# Side-chain replacements in a minibinder against a PIN domain protein

The target is a PIN domain-containing protein from Acidobacteriota, possibly one domain of a longer chain. Its site is a mostly helical surface that mixes hydrophobic and charged side chains, with loops at the edges.

Target sequence: MNIYLDACCLNRLTDDQNQPRIREEAAAVERVFKLVRDGTVQWISSDALADEIDRNPDLERKSGNVALLALASEIIEENDQIAHRAKALHKAGYGVFDALHLACAEAARVDVMLTTDDRFVRKASRGDGRPRVAVRNPLFWSQENSP

Starting binder, 68 residues long: SREERRELRRQARRQKRLLDFLYRLVAEAEQQVRESGSPEAVQMLAKIERVLRRVERSYARLMERLRQ

Structure prediction before any mutation:
Amino acid sequence: MNIYLDACCLNRLTDDQNQPRIREEAAAVERVFKLVRDGTVQWISSDALADEIDRNPDLERKSGNVALLALASEIIEENDQIAHRAKALHKAGYGVFDALHLACAEAARVDVMLTTDDRFVRKASRGDGRPRVAVRNPLFWSQENSP
Amino acid sequence: SREERRELRRQARRQKRLLDFLYRLVAEAEQQVRESGSPEAVQMLAKIERVLRRVERSYARLMERLRQ
Repeated sequence: MNIYLDACCLNRLTDDQNQPRIREEAAAVERVFKLVRDGTVQWISSDALADEIDRNPDLERKSGNVALLALASEIIEENDQIAHRAKALHKAGYGVFDALHLACAEAARVDVMLTTDDRFVRKASRGDGRPRVAVRNPLFWSQENSP
Repeated sequence: SREERRELRRQARRQKRLLDFLYRLVAEAEQQVRESGSPEAVQMLAKIERVLRRVERSYARLMERLRQ
């Protein structure tokens, strides 16, 4: 099974845990990384995620997230087809990075894209831009896919 | 400055949380190597250990800056 993670998933591992929902999502992201460790899922990442991480002004969070990219089995390069698809998704109402991530996930033909951004999940579930990859919050996805 | 030190402490807490998760992940990966011995498990352990070492260095730098 191939998965794609966005930046907010990675950030949950370092976010403040003072809200119950954030604690639950962080635990779910930890479970996702345990599945990556087990070889049960393959993490497919992209230059788009690396670029987004690089823009973070928090140097140590950036450093930690860059280190985590080493656990991806593949990092795909953006190309003209991905850029064209991302523009179409952006016009359909996705944010700039959300559109780029979804276009990358589609190009990689992953089984699911995971994000803790519930607005993103809702837009994709409504079919905005006719996404070719399911977009799920890891909290619910990991409960369905845990051994 | 006082604001700078507050930010350094916040960064250190974030890195410590990630570091604690990585210690658990390594311990579990070590157990999998003991149980299976597969080349895939050994390679994954090596990857996770590299991630852990990078985060450890980051955390150590933060703690040194907080002592100054």

The binder meets the site with two helices. All structures and binding effects described here are computed and would have to be confirmed by experiment. Each variant is made from the best design so far and compared with it, and replacements always refer to the binder.

## M44K

M44K scores below the starting design. Met44, on helix 2, rests against target Arg37, whereas lysine hydrogen-bonds to the backbone of target Asp38. Binder Glu28 also stops packing against target Lys34. The polar contact seems a poor exchange for methionine's nonpolar one.

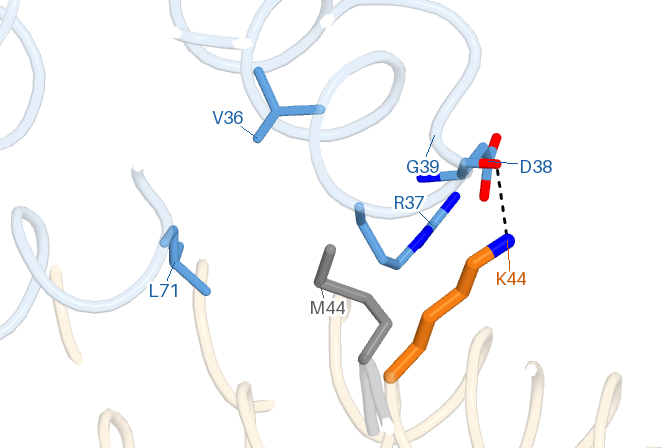
M44K near target Val36, Arg37 and Asp38, with the old side chain gray, the new one orange and target residues blue. Throughout, dashed lines are the polar contacts of just the one model drawn; the description keeps to bonds found in a majority of the models.

## E7K/Q15I/R24N/A29V

E7K/Q15I/R24N/A29V, all on helix 1, scores far below the start. Ile15 still touches target Glu60 but cannot make glutamine's hydrogen bond to its backbone, and Asn24 gives up the salt bridge to target Glu30. Lys7 removes a like-charge pairing with target Asp58 without finding a steady partner, while Val29 stays against target Arg37. The lost polar bonds are plausible causes, though neither is isolated.

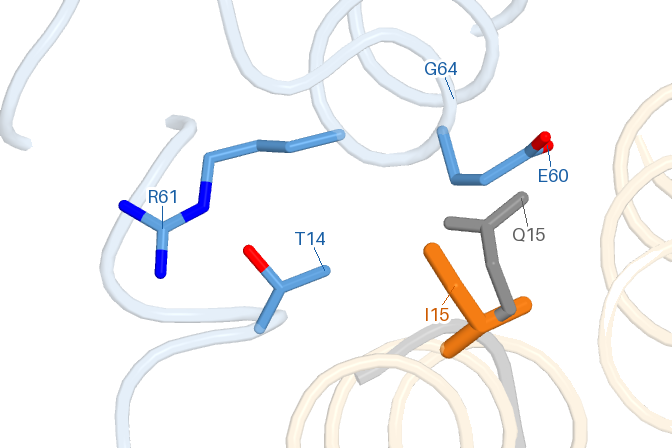
Q15I with target Thr14, Glu60, Arg61 and Gly64.

## F21Y/L25R/E28D/L62N

With F21Y/L25R/E28D/L62N, the binder scores far below the start. It has no reliable modelled placement, so only the old contacts offer clues. Phe21 lies against target Leu13, Glu30 and Phe33, and Leu62 against target Glu60. Leu25 and Glu28 both meet target Lys34 and Arg37, where an added arginine could be repelled and a shorter acid might not reach.

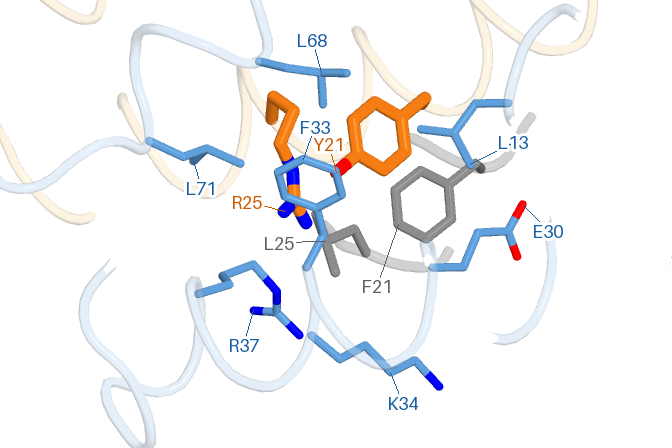
F21Y/L25R with target Leu13, Glu30, Phe33, Lys34 and Arg37.

## R14F

R14F alone scores far below the start. Binder Arg14, on helix 1, forms a salt bridge with target Asp58 and touches target Thr14 and Arg61. Phenylalanine keeps the threonine contact but otherwise turns to target Asp15 and Asp16. A large nonpolar ring probably suits that acidic loop poorly, and it cannot replace the salt bridge.

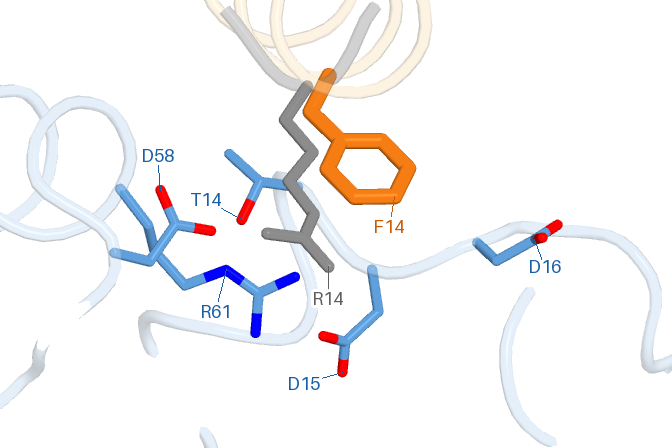
R14F among target Thr14, Asp15, Asp16, Asp58 and Arg61.

## Q11H/R14V/R17S/F21Y

The variant Q11H/R14V/R17S/F21Y scores far below the start, and its position on the target is uncertain. These helix 1 replacements remove the arginines that bond to target Asp58 and to the backbone of target Thr14 and Asp15. They also alter side chains facing target Glu60 and Phe33. Both variants containing Tyr21 fare badly, but neither tests the added hydroxyl alone.

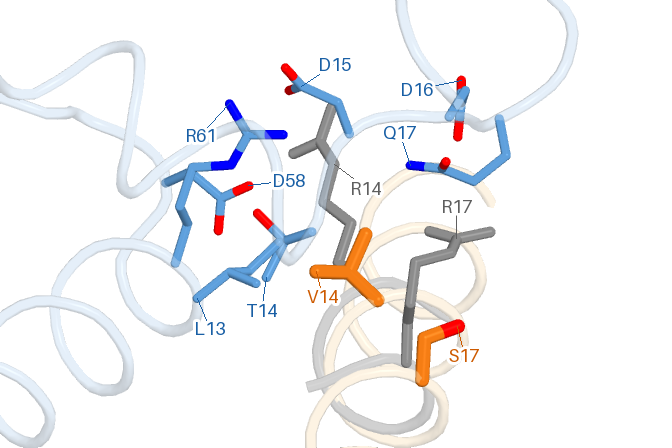
R14V/R17S, overlaid on the earlier design's pose, with target Leu13 through Gln17, Asp58 and Arg61.

## F21P

F21P scores far below the starting design. Proline retains contact with target Glu30 but loses target Leu13 and Phe33, the ring's hydrophobic partners. Binder Leu25 shifts from target Arg37 to Phe33, apparently without making up the difference. Proline also lacks a backbone amide hydrogen and may distort helix 1.

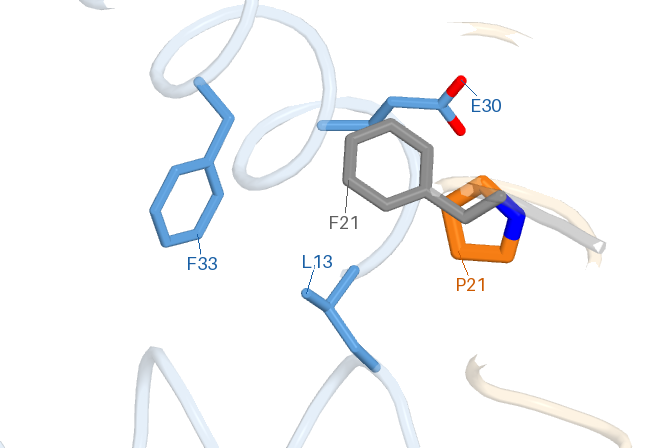
F21P facing target Leu13, Glu30 and Phe33.

## Q32N

Q32N scores about level with the start and is not kept. Late in helix 1, the shorter amide still hydrogen-bonds to target Asp38, which probably explains the tolerance. Elsewhere, binder Arg61 gains a salt bridge to target Glu60, and binder Glu28 loses its packing against target Lys34.

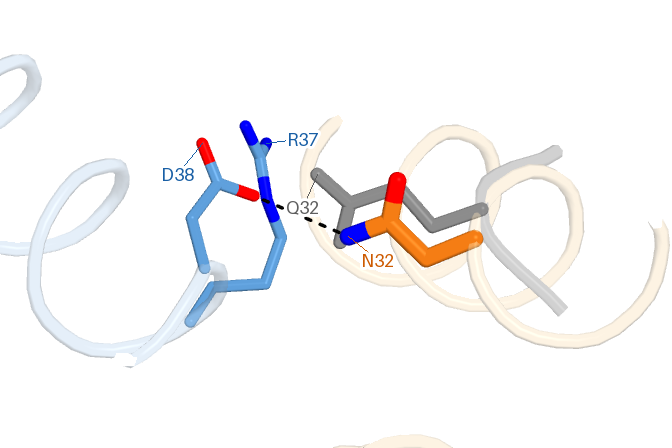
Q32N beside target Arg37 and Asp38.

## R17E/R54Q/S58L/R61H

R17E/R54Q/S58L/R61H scores far below the start. Binder Arg17 hydrogen-bonds to the backbone of target Thr14 and Asp15, while glutamate only grazes that region and brings negative charge toward an acidic loop. On helix 2, Leu58 touches target Glu60 without serine's hydrogen bond, Gln54 stays on target Ala67, and His61 has no steady partner. The changes at 17 and 58 look the likeliest causes.

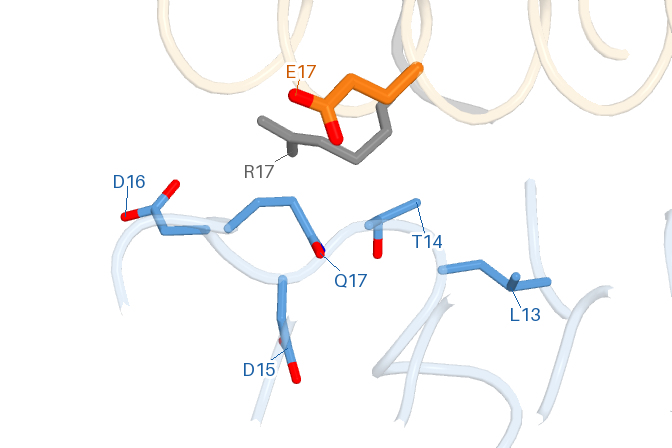
R17E with target Leu13 through Gln17.

## L18I/L25A/K47G/R54E

Combining L18I/L25A/K47G/R54E gives a variant that scores far below the start, with no dependable bound arrangement. Binder Leu18 originally nestles among target Leu13, Thr14, Gly64 and Leu68, where isoleucine's different branching may fit poorly. Ala25 offers less surface to target Lys34 and Arg37, Gly47 may loosen helix 2, and Glu54 reverses the charge beside target Ala67. Their effects cannot be separated.

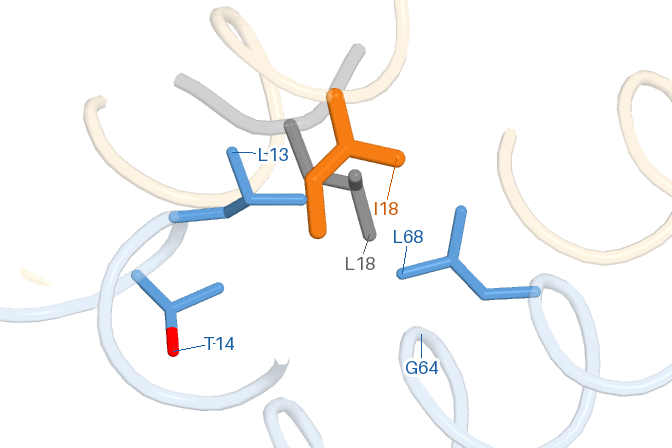
L18I among target Leu13, Thr14, Gly64 and Leu68.

## R14H/R17A/V51I/R61V

R14H/R17A/V51I/R61V scores far below the start. His14 exchanges the salt bridge for hydrogen bonds to target Asp58 and Arg61, and Ala17 keeps only a contact with target Thr14. Ile51 moves from target Leu68 toward Ala70, while Val61 makes no lasting contact. Binder Leu18 also loses target Leu13 and Thr14, suggesting that the hydrophobic center is seated less well.

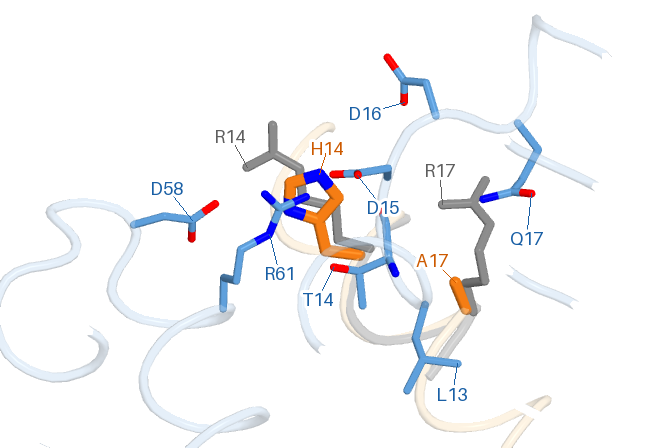
R14H/R17A with target Leu13 through Gln17, Asp58 and Arg61.

## R17F

R17F scores above the start and becomes the best design so far. Arginine's hydrogen bonds to the target backbone disappear, and the ring settles against target Leu13, Gln17 and Ala26. It sits one helical turn from binder Phe21 and likely extends the hydrophobic patch around target Leu13. Phenylalanine thus finds nonpolar partners here, whereas at position 14 it meets aspartates.

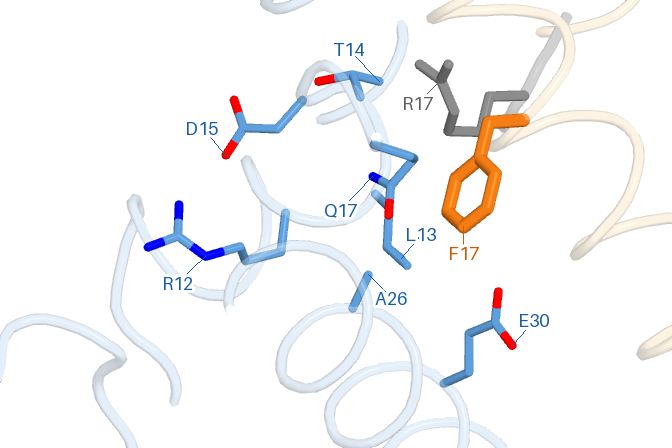
R17F with target Leu13, Gln17, Ala26 and Glu30.

## R14N/Q15F/V51A/S58H

Added to the R17F design, R14N/Q15F/V51A/S58H scores above it, and all four replacements carry forward. Phe15 trades a hydrogen bond for packing across target Thr14, Glu60 and Ser63. His58 keeps serine's hydrogen bond to target Glu60 and also lies against it and target Leu59 and Ser63. Ala51 retains only target Ala67, but binder Ile48 now reaches target Leu71, binder Lys47 bonds to the backbone of target Ala72, and binder Phe17 gains target Glu30.

Asn14 presents a small polar group to target Asp15 and Asp16. The arginine it replaces shows no salt bridge in the R17F design and sits near target Arg61, so losing it may cost little. Broader packing by the new rings is a plausible source of the gain, but no single replacement can be credited.

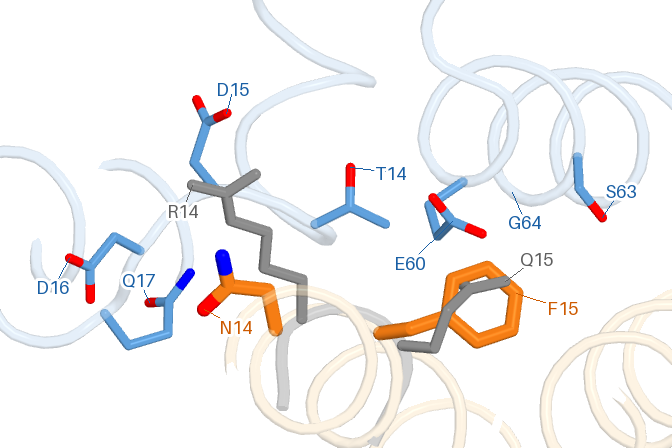
R14N/Q15F with target Thr14, Asp15, Asp16, Glu60 and Ser63.

## L18A/L22F/R24N/L62Y

L18A/L22F/R24N/L62Y scores far below the best design so far, and how it would sit on the target is unresolved. Ala18 removes most of a central hydrophobic side chain, and Asn24 removes the charge paired with target Glu30. Phe22 and Tyr62 add bulk where leucines lay near target Leu68 and Glu60, respectively. A cavity at 18 is a reasonable but untested explanation.

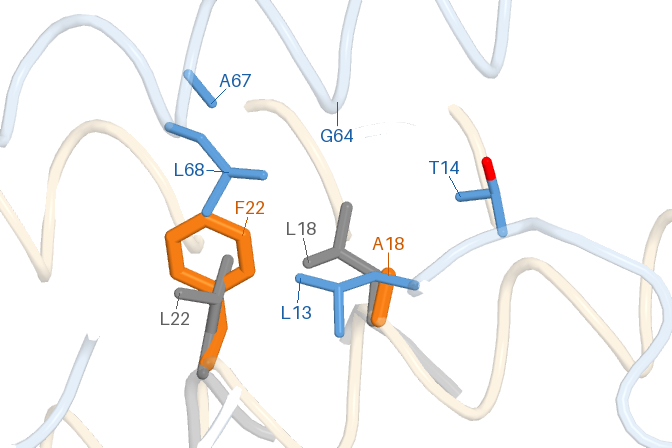
L18A/L22F with target Leu13, Thr14, Gly64, Ala67 and Leu68.

## F15M/A29W/R54N/V55I

The variant F15M/A29W/R54N/V55I scores far below the best design so far. Met15 keeps target Glu60 but loses target Thr14 and Ser63, and Asn54 lets go of target Val66 and Ala67. Ile55 picks up that alanine, while the much larger Trp29 still touches only target Arg37. Reduced coverage at 15 and 54 may be responsible, along with binder Phe17 and Met44 slipping off target Glu30 and Val36, respectively.

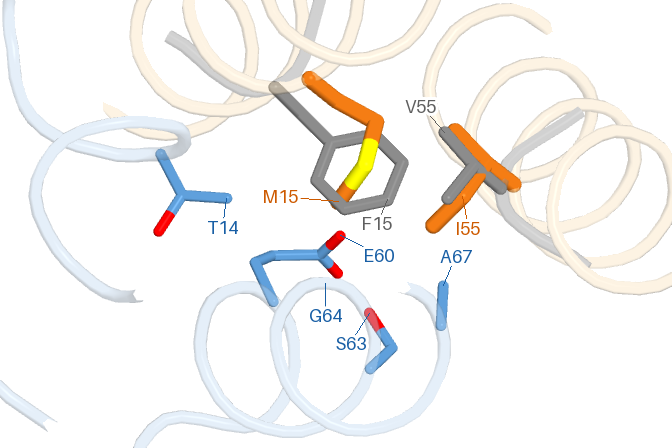
F15M/V55I with target Thr14, Glu60, Ser63, Gly64 and Ala67.

## Q11K

Q11K scores roughly even with the best design so far, which stays unchanged. Glutamine only brushes target Glu60, and lysine rests against it more fully without forming a salt bridge. An opposite charge nearby seems to add little at this edge of the interface.

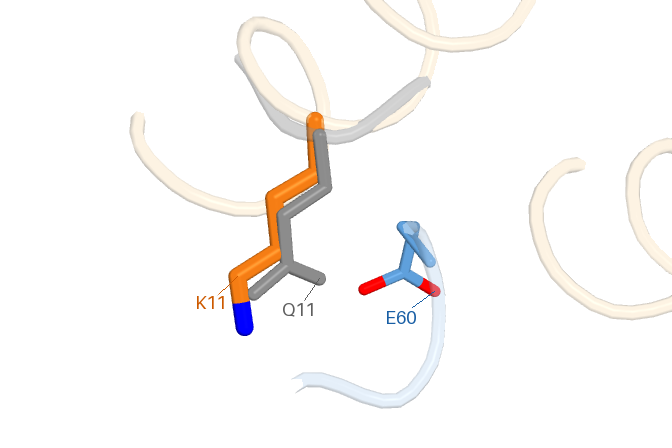
Q11K beside target Glu60.

## Q11W/L25Y/E28T/A51L

Q11W/L25Y/E28T/A51L scores far below the best design so far. The larger side chains do find partners: Trp11 covers target Asp58, Glu60 and Arg61, Tyr25 hydrogen-bonds to the backbone of target Phe33, and Tyr25 and Leu51 both reach target Leu71. However, Thr28 loses the salt bridge to target Arg37, binder Phe15 leaves target Thr14 and Ser63, and binder Phe17 leaves target Glu30. The added bulk may displace contacts worth more than those it creates.

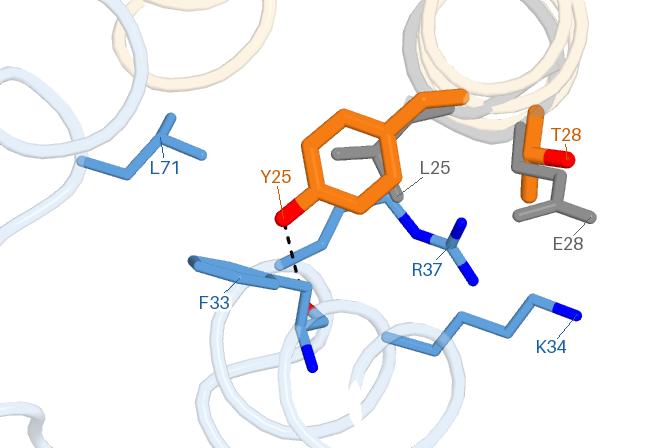
L25Y/E28T with target Phe33, Lys34, Arg37 and Leu71.

## R14N/Q15F/R17F/V51A/S58H

The best design overall carries R14N/Q15F/R17F/V51A/S58H. It scores far above the start, and its interface is predicted with confidence.

Final sequence: SREERRELRRQARNFKFLLDFLYRLVAEAEQQVRESGSPEAVQMLAKIERALRRVERHYARLMERLRQ

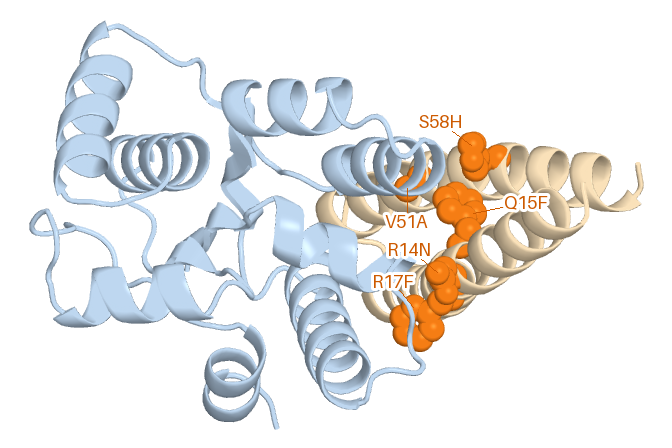
The whole complex, with the target pale blue, the binder pale orange and the side chains of R14N/Q15F/R17F/V51A/S58H as orange spheres.

## What this target wants from a binder

The predictions favor a hydrophobic center on binder helix 1, with Phe17, Leu18 and Phe21 gathered around target Leu13. Single replacements support the rings at 17 and 21, while the case for Leu18 rests on its contacts and on combined changes. Also favored, as a group, are binder Phe15 and His58 over target Glu60 and Ser63, a small polar Asn14 by the acidic loop, and a compact Ala51 against target Ala67.

Around that center, the favored design keeps salt bridges from binder Arg24 to target Glu30 and from binder Glu28 to target Arg37. The binder's nonpolar Leu25, Met44 and Ile48 lie along that same arginine. Lysine at binder position 11 and asparagine at 32 appear neutral.

The predictions disfavor proline at 21, phenylalanine at 14 and lysine at 44. With less certainty, they also argue against an acid at 17, a smaller side chain at 18, and extra bulk at 25 and 51 that comes at the expense of existing ring contacts.